Biochemist: The target is NAD(P)H dehydrogenase (quinone) from seed plants, possibly just one domain.

Target sequence: MATKVYIVYYSMYGHVEKLAEEIKKGADSVEGVEATLWQVPETLSEDVLIKMNTPPKSEVPIIEPRQLADADALILGFPTRYGMMAAQFKAFLDATD

Starting minibinder: QFKGLKKALEEFLKGKGPKSMSKKELKKLIKAILEAVKKRRKDFRVYFEDPEEEEDGAFARLVAVRDEDEDEDEDEEVVIFAYVKP

This is the structural model for those sequences.
């Protein structure tokens, strides 16, 4: 039975997403590990995202908080500013409470 | 800040997962991830913290910080938080 690793991320401009893809490749190279990519929900409106020139969201599935419990290990990815995680990721973590 | 995240995840994950990962398996996983990231993303500084053992499990943290950010003055940080049940 494979060890389930969930890679859960928020990516605004695609950089964290590219890192998450490489992390998945690395994790999948380990015998007995199955890594799955998940996005957290966006919290900004479409209008704001357009004004910020963000790329479209990928089709990576959006995780629900209860699905975290299905994993044996979690890898979390998010952009930061001055050491503070993105609000979208914090909002997701708040939903798990 | 980091302690708050760890506590929330440990409480949420408590008693879940059909299989725990050994400390040896965790280190192997982290090494493979580091190698993959370093190969692809030379523009990142990758920082690994040794696993901390806790009563309920072990965790490790990997931080990848981009050297340059032209598009928002934002750093990218990937925090690898591998929770391993005892």

Structural biologist: All the structures and binding effects we discuss are computed predictions, not measurements.

Biochemist: What does K19R + A82I do? The binder's loop residue K19 hydrogen-bonds to target M1 and T3, while A82, on strand 3, grazes target A73 and L74.

Structural biologist: Predicted binding is improved, making this the baseline. R19 has no lasting contact, but I82 rests against target I75, and binder V79 gains a backbone hydrogen bond with target F78. Strand-favoring isoleucine may firm up the pairing, though neither edit is isolated.

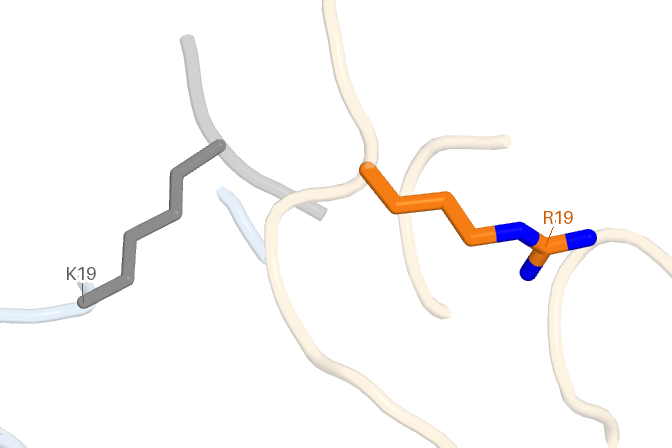
K19R, with no target residue near enough to draw; close-ups show old side chains gray, new ones orange and target residues blue. Throughout, dashed lines are the polar contacts of just the one model drawn; only those that persist from model to model count as bonds in the text.

Biochemist: And I33M + V37A + F44Y? On helix 2, I33 touches target I23 and A27, and V37 touches L19, E22 and I23. F44, on strand 1, meets target L19.

Structural biologist: This design is expected to be a weaker binder, so the baseline stays. M33 additionally reaches target I75, but A37 and Y44 only skim the surface. Thinner hydrophobic cover over target L19 may be the cost.

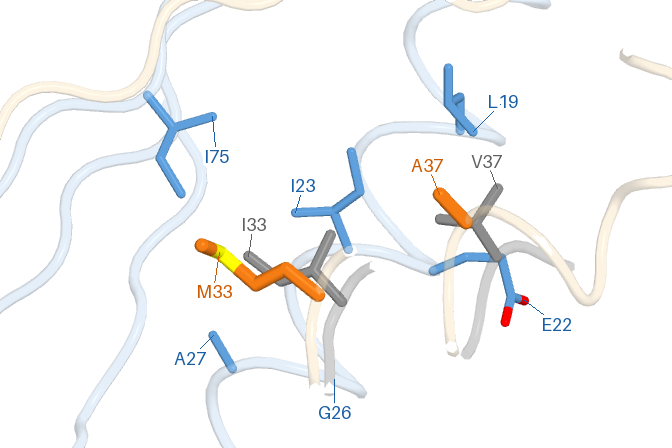
I33M + V37A beside target L19, E22, I23, A27 and I75.

Biochemist: What about F2V + F12M + R41L? Loop residue F2 contacts target F78, T80 and M85; F12, on helix 1, lies along target A71 through L74; loop residue R41 meets target K18 and E22.

Structural biologist: Predicted binding is essentially unchanged, and nothing carries forward. The binder shifts: V2 disengages, M12 meets target L68 and T96, and L41 finds I23. New hydrophobic contacts may offset those lost.

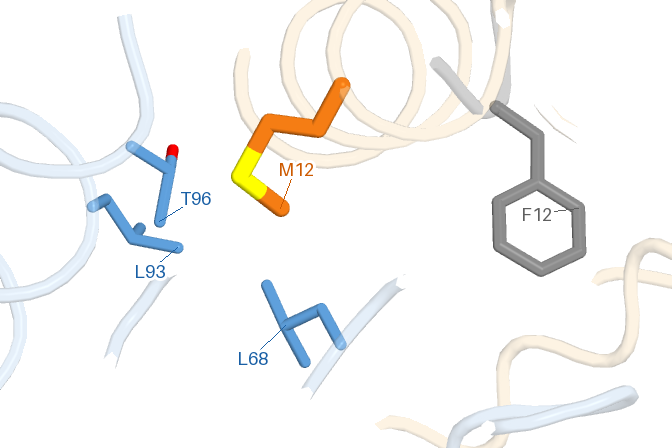
F12M with target L68, L93 and T96.

Biochemist: How does F12Y + I80M + F81M fare? F12 lies along target A71 through L74. On strand 3, I80 touches target I23, while F81 pairs with target L76's backbone and touches F78.

Structural biologist: Predicted binding is about the same, so the baseline stands. Y12 hydrogen-bonds to the target backbone, M80 reaches more neighbors, and M81 preserves the old contacts. Binder K85 loses its bond to target A71, perhaps cancelling any gain.

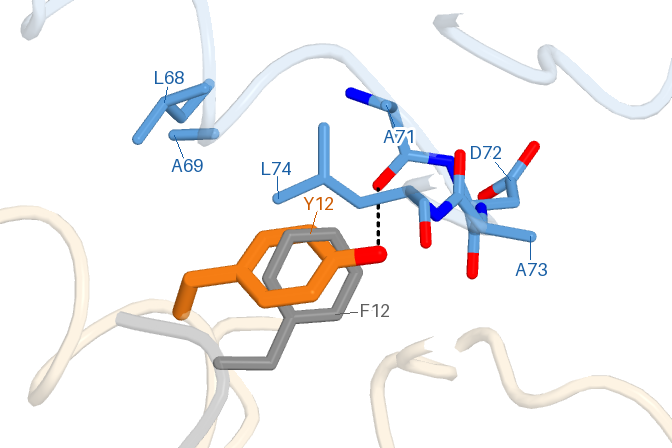
F12Y near target L68, A69 and A71 through L74.

Biochemist: Take R40F + E76T. R40, on helix 2, forms a salt bridge with target E22 but sits near positive K25. Loop residue E76 touches target H15.

Structural biologist: There is no real change in predicted binding, and neither edit is kept. F40 lies against target K18, L19 and E22, while T76 makes only glancing contact. Nonpolar packing may substitute for the salt bridge.

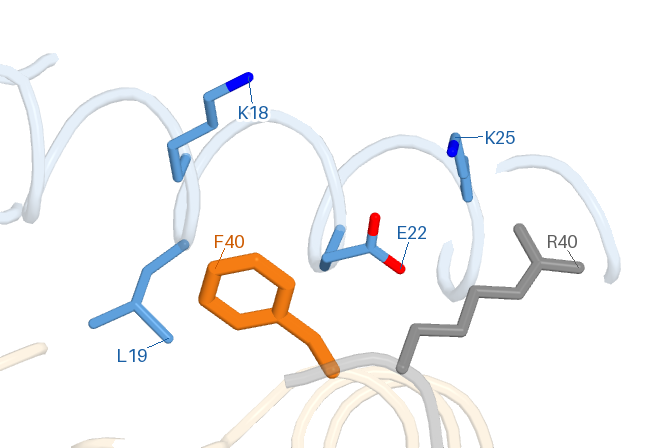
R40F among target K18, L19, E22 and K25.

Biochemist: And E10Q + R66Q + E74R? E10, on helix 1, is near negative target D97; R66, on strand 2, touches target H15; loop residue E74 forms a salt bridge with target R81.

Structural biologist: Predicted binding stays about level, leaving the baseline in place. Q10 hydrogen-bonds to target T96 and D97, and Q66 to H15, but R74 gives up the bridge. These polar changes plausibly balance.

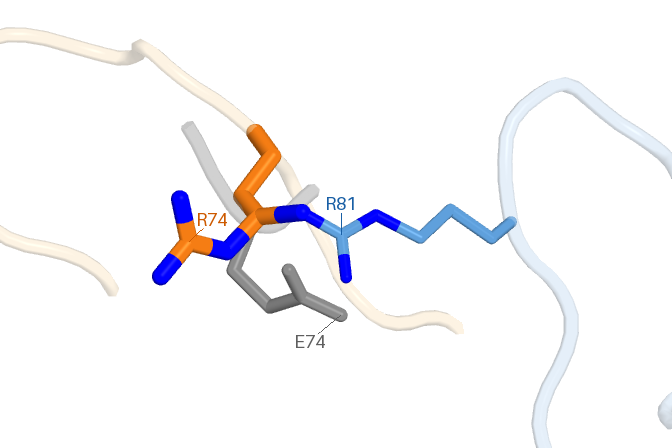
E74R beside target R81.

Biochemist: What happens with R41A + E76Y + I82A? In the loops, R41 touches target K18 and E22, and E76 touches H15. Strand residue I82 meets target I75.

Structural biologist: Predicted binding is reduced, and the edits are dropped. Y76 contacts target H15 and P79, but both alanines lose touch. Binder V79's backbone bond to target F78, which arrives with I82, also disappears, suggesting that isoleucine supports the pairing.

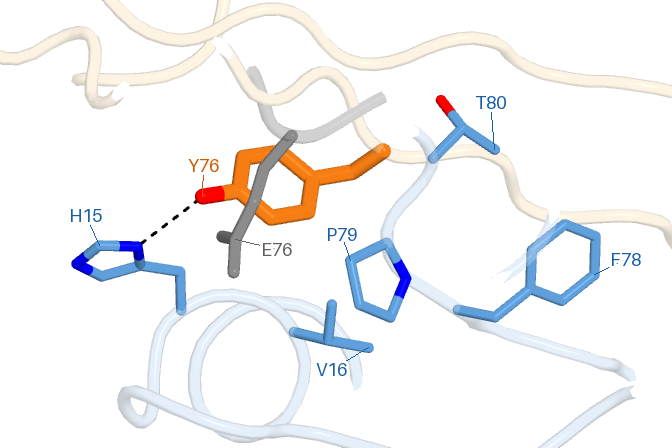
E76Y with target H15, V16, F78, P79 and T80.

Biochemist: Consider D73E + F81L. Loop residue D73 hydrogen-bonds through its backbone to target R81; strand residue F81 pairs with target L76 and touches F78.

Structural biologist: We expect a stronger binder, and it becomes the baseline. E73 only brushes target H15, while L81 keeps the old contacts and also nestles against L76. The binder shifts, bringing its L29 and I33 onto target I75. The smaller leucine may let the strand settle, though either edit could be responsible.

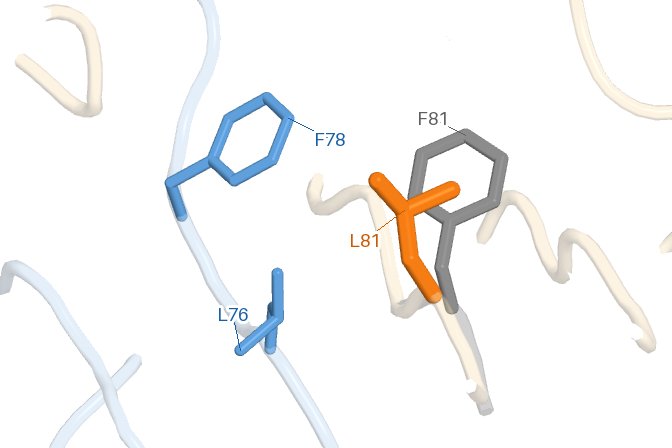
F81L against target L76 and F78.

Biochemist: What of Q1F + E52W? Both are loop positions without a persistent target contact.

Structural biologist: Predicted binding is sharply reduced, so neither stays. F1 grazes target M85 and W52 finds no partner. The binder moves, and helix 2 loses contacts with target I75 and I23. The edited residues' own contacts don't explain so large a drop.

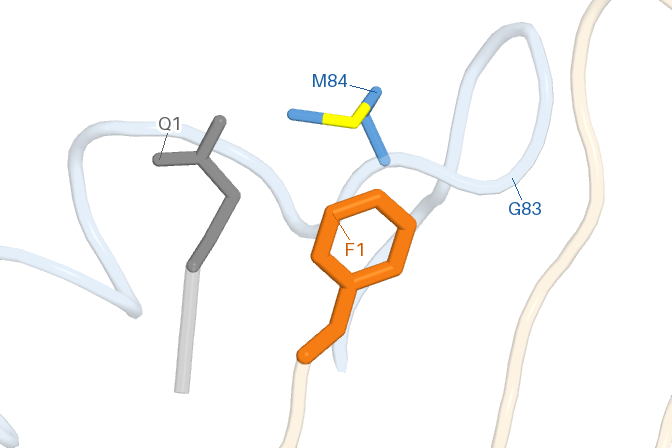
Q1F near target G83 and M84.

Biochemist: And F12I + D75S? F12, on helix 1, lies along target A71 through L74, while loop residue D75 has no steady partner.

Structural biologist: The design is expected to be a weaker binder and is set aside. I12 meets target L68 and T96, S75 brushes T80, and helix 2 slips off target I75. Methionine at 12 makes the same switch without a net penalty, so that switch alone is an incomplete explanation.

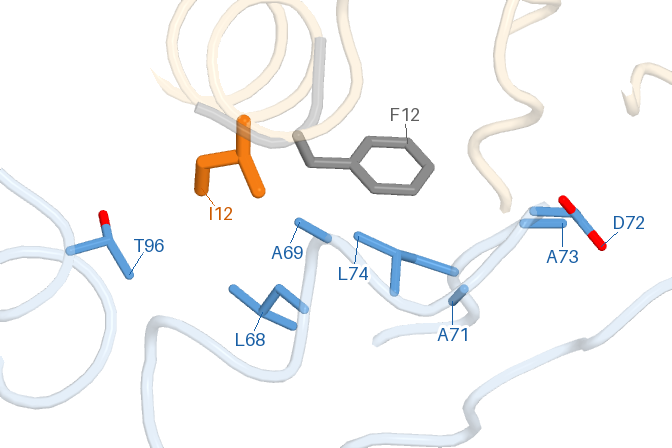
F12I with target L68, A71 through L74, and T96.

Biochemist: How about A8D + E76F? A8, on helix 1, sits against target P65 and L68; loop residue E76 skims target P79 and T80.

Structural biologist: The pair reduces predicted binding, so the baseline holds. Neither new residue maintains a contact, and the binder shifts. Charged aspartate probably suits that nonpolar patch poorly and is less favorable in a helix, though F76 may contribute.

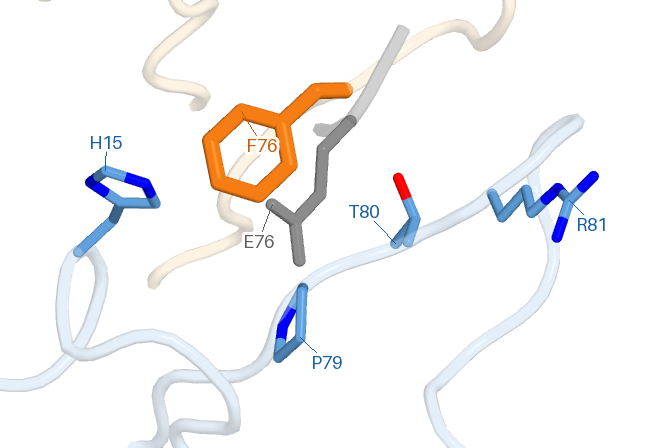
E76F near target H15, P79, T80 and R81.

Biochemist: What does A36N + F44Y + D75E give? A36, on helix 2, touches target E22 and I23. Strand residue F44 and loop residue D75 currently lack stable contacts.

Structural biologist: It improves predicted binding and takes over as the baseline. In a shifted pose, N36 hydrogen-bonds to target E22's side chain and backbone and touches G26. Y44 meets target L19, and the longer E75 reaches R81. Added reach and hydrogen bonding may both help, but the credit can't be divided.

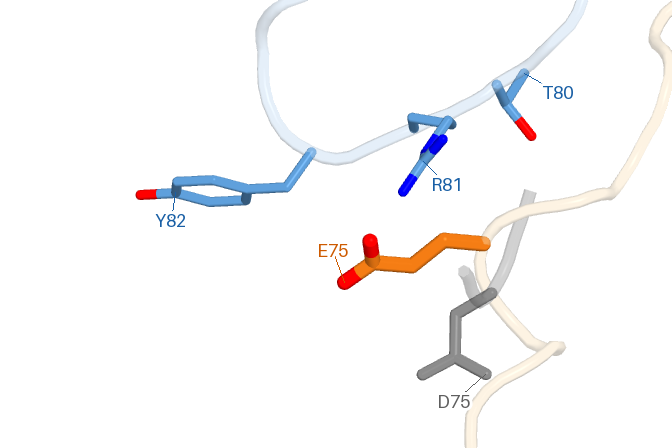
D75E beside target T80, R81 and Y82.

Biochemist: And L5I + V79S? L5, on helix 1, touches target P65 and F92. V79, on strand 3, pairs with target F78's backbone and rests against F78 and T80.

Structural biologist: Predicted binding is effectively unchanged; we keep the baseline. I5 contacts target P65 and L68. S79 retains the pairing and hydrogen-bonds to target T80, which may compensate for its smaller nonpolar surface.

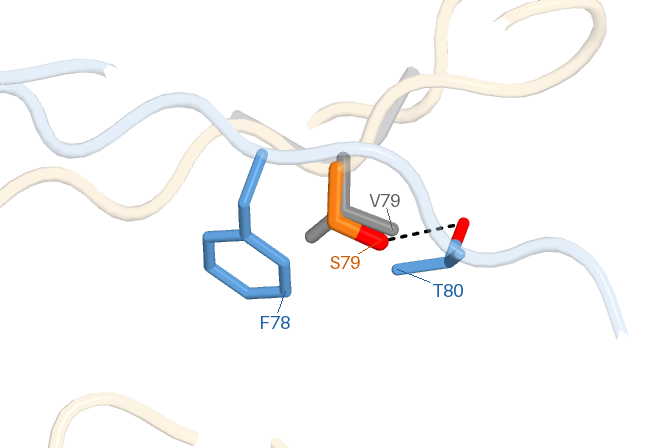
V79S with target F78 and T80.

Biochemist: What about V79Q + Y83H? V79 has those same contacts, and Y83, further along the strand, pairs with target L74's backbone and covers L76.

Structural biologist: This is expected to be a much weaker binder, and it is dropped. Both residues keep their backbone pairing, and Q79 still touches target F78 and T80, but H83 leaves L76. The smaller, more polar ring may cover that leucine poorly, although Q79 could share the blame.

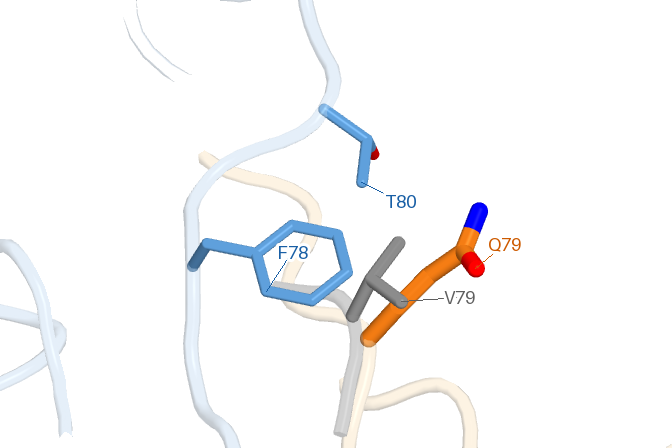
V79Q with target F78 and T80.

Biochemist: How does R19K + V37L compare? Binder loop residue R19 now hydrogen-bonds to target T3, and helical V37 touches target L19, E22 and I23.

Structural biologist: Predicted binding hardly changes, so neither is adopted. K19 bonds to the backbone of target M1 and A2, while L37 retains only target I23. Gains in the loop may balance losses on the helix.

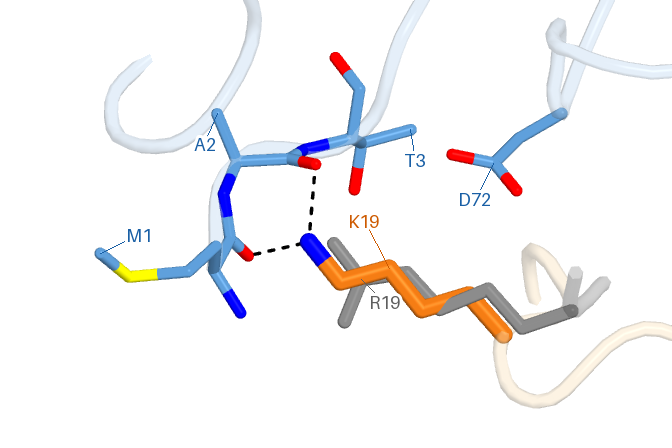
R19K near target M1, A2, T3 and D72.

Biochemist: And F12Y + K28V? F12 still lies along target A71 through L74, and K28, on helix 2, touches target V30.

Structural biologist: Here predicted binding is reduced, and the baseline remains. V28 keeps its contact, but Y12 turns to hydrogen-bond with the backbone of target P65 and R66, while binder L5 loses P65 and F92. Tyrosine appears tolerated earlier, so any harm probably depends on the pose, or comes from K28V.

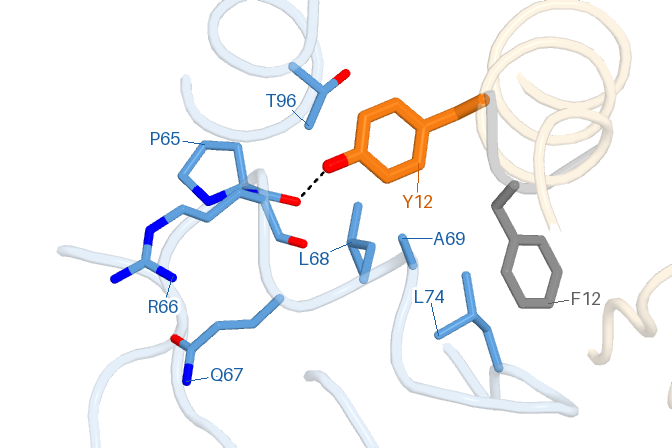
F12Y among target P65 through A69, L74 and T96.

Biochemist: Which design comes out best overall?

Structural biologist: The one carrying K19R + A36N + F44Y + D73E + D75E + F81L + A82I, which is expected to be a far stronger binder than the starting design.

Its sequence: QFKGLKKALEEFLKGKGPRSMSKKELKKLIKAILENVKKRRKDYRVYFEDPEEEEDGAFARLVAVRDEDEDEEEEEEVVILIYVKP

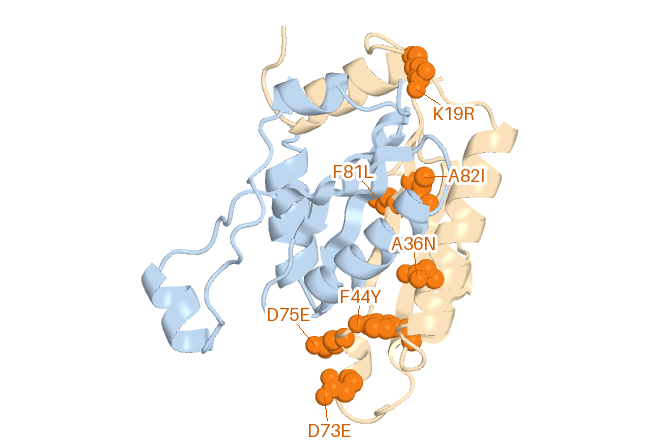
The final complex, with the target pale blue, the binder pale orange and side chains that differ from the start as orange spheres.

Biochemist: So what does this target want from a binder?

Structural biologist: The predictions favor backbone pairing between binder residues 77 to 83 and target L74 through T80. Along that strand, they favor valine or serine at 79, leucine at 81, isoleucine at 82 and tyrosine at 83 to cover target L76.

On helix 2, they favor hydrophobic residues at 33 and 37 against target L19, I23 and A27, with Y44 nearby and a hydrogen-bonding asparagine at 36 facing target E22. Helix 1 does well with an aliphatic residue at 5, alanine at 8 and phenylalanine at 12.

Since the edits come in groups, the cautions are inferences: avoid charge at 8, alanine at 37 or 82, V79Q + Y83H, and aromatics at loop positions 1, 52 and 76. Extra contacts often bring no predicted gain when existing ones are lost in exchange.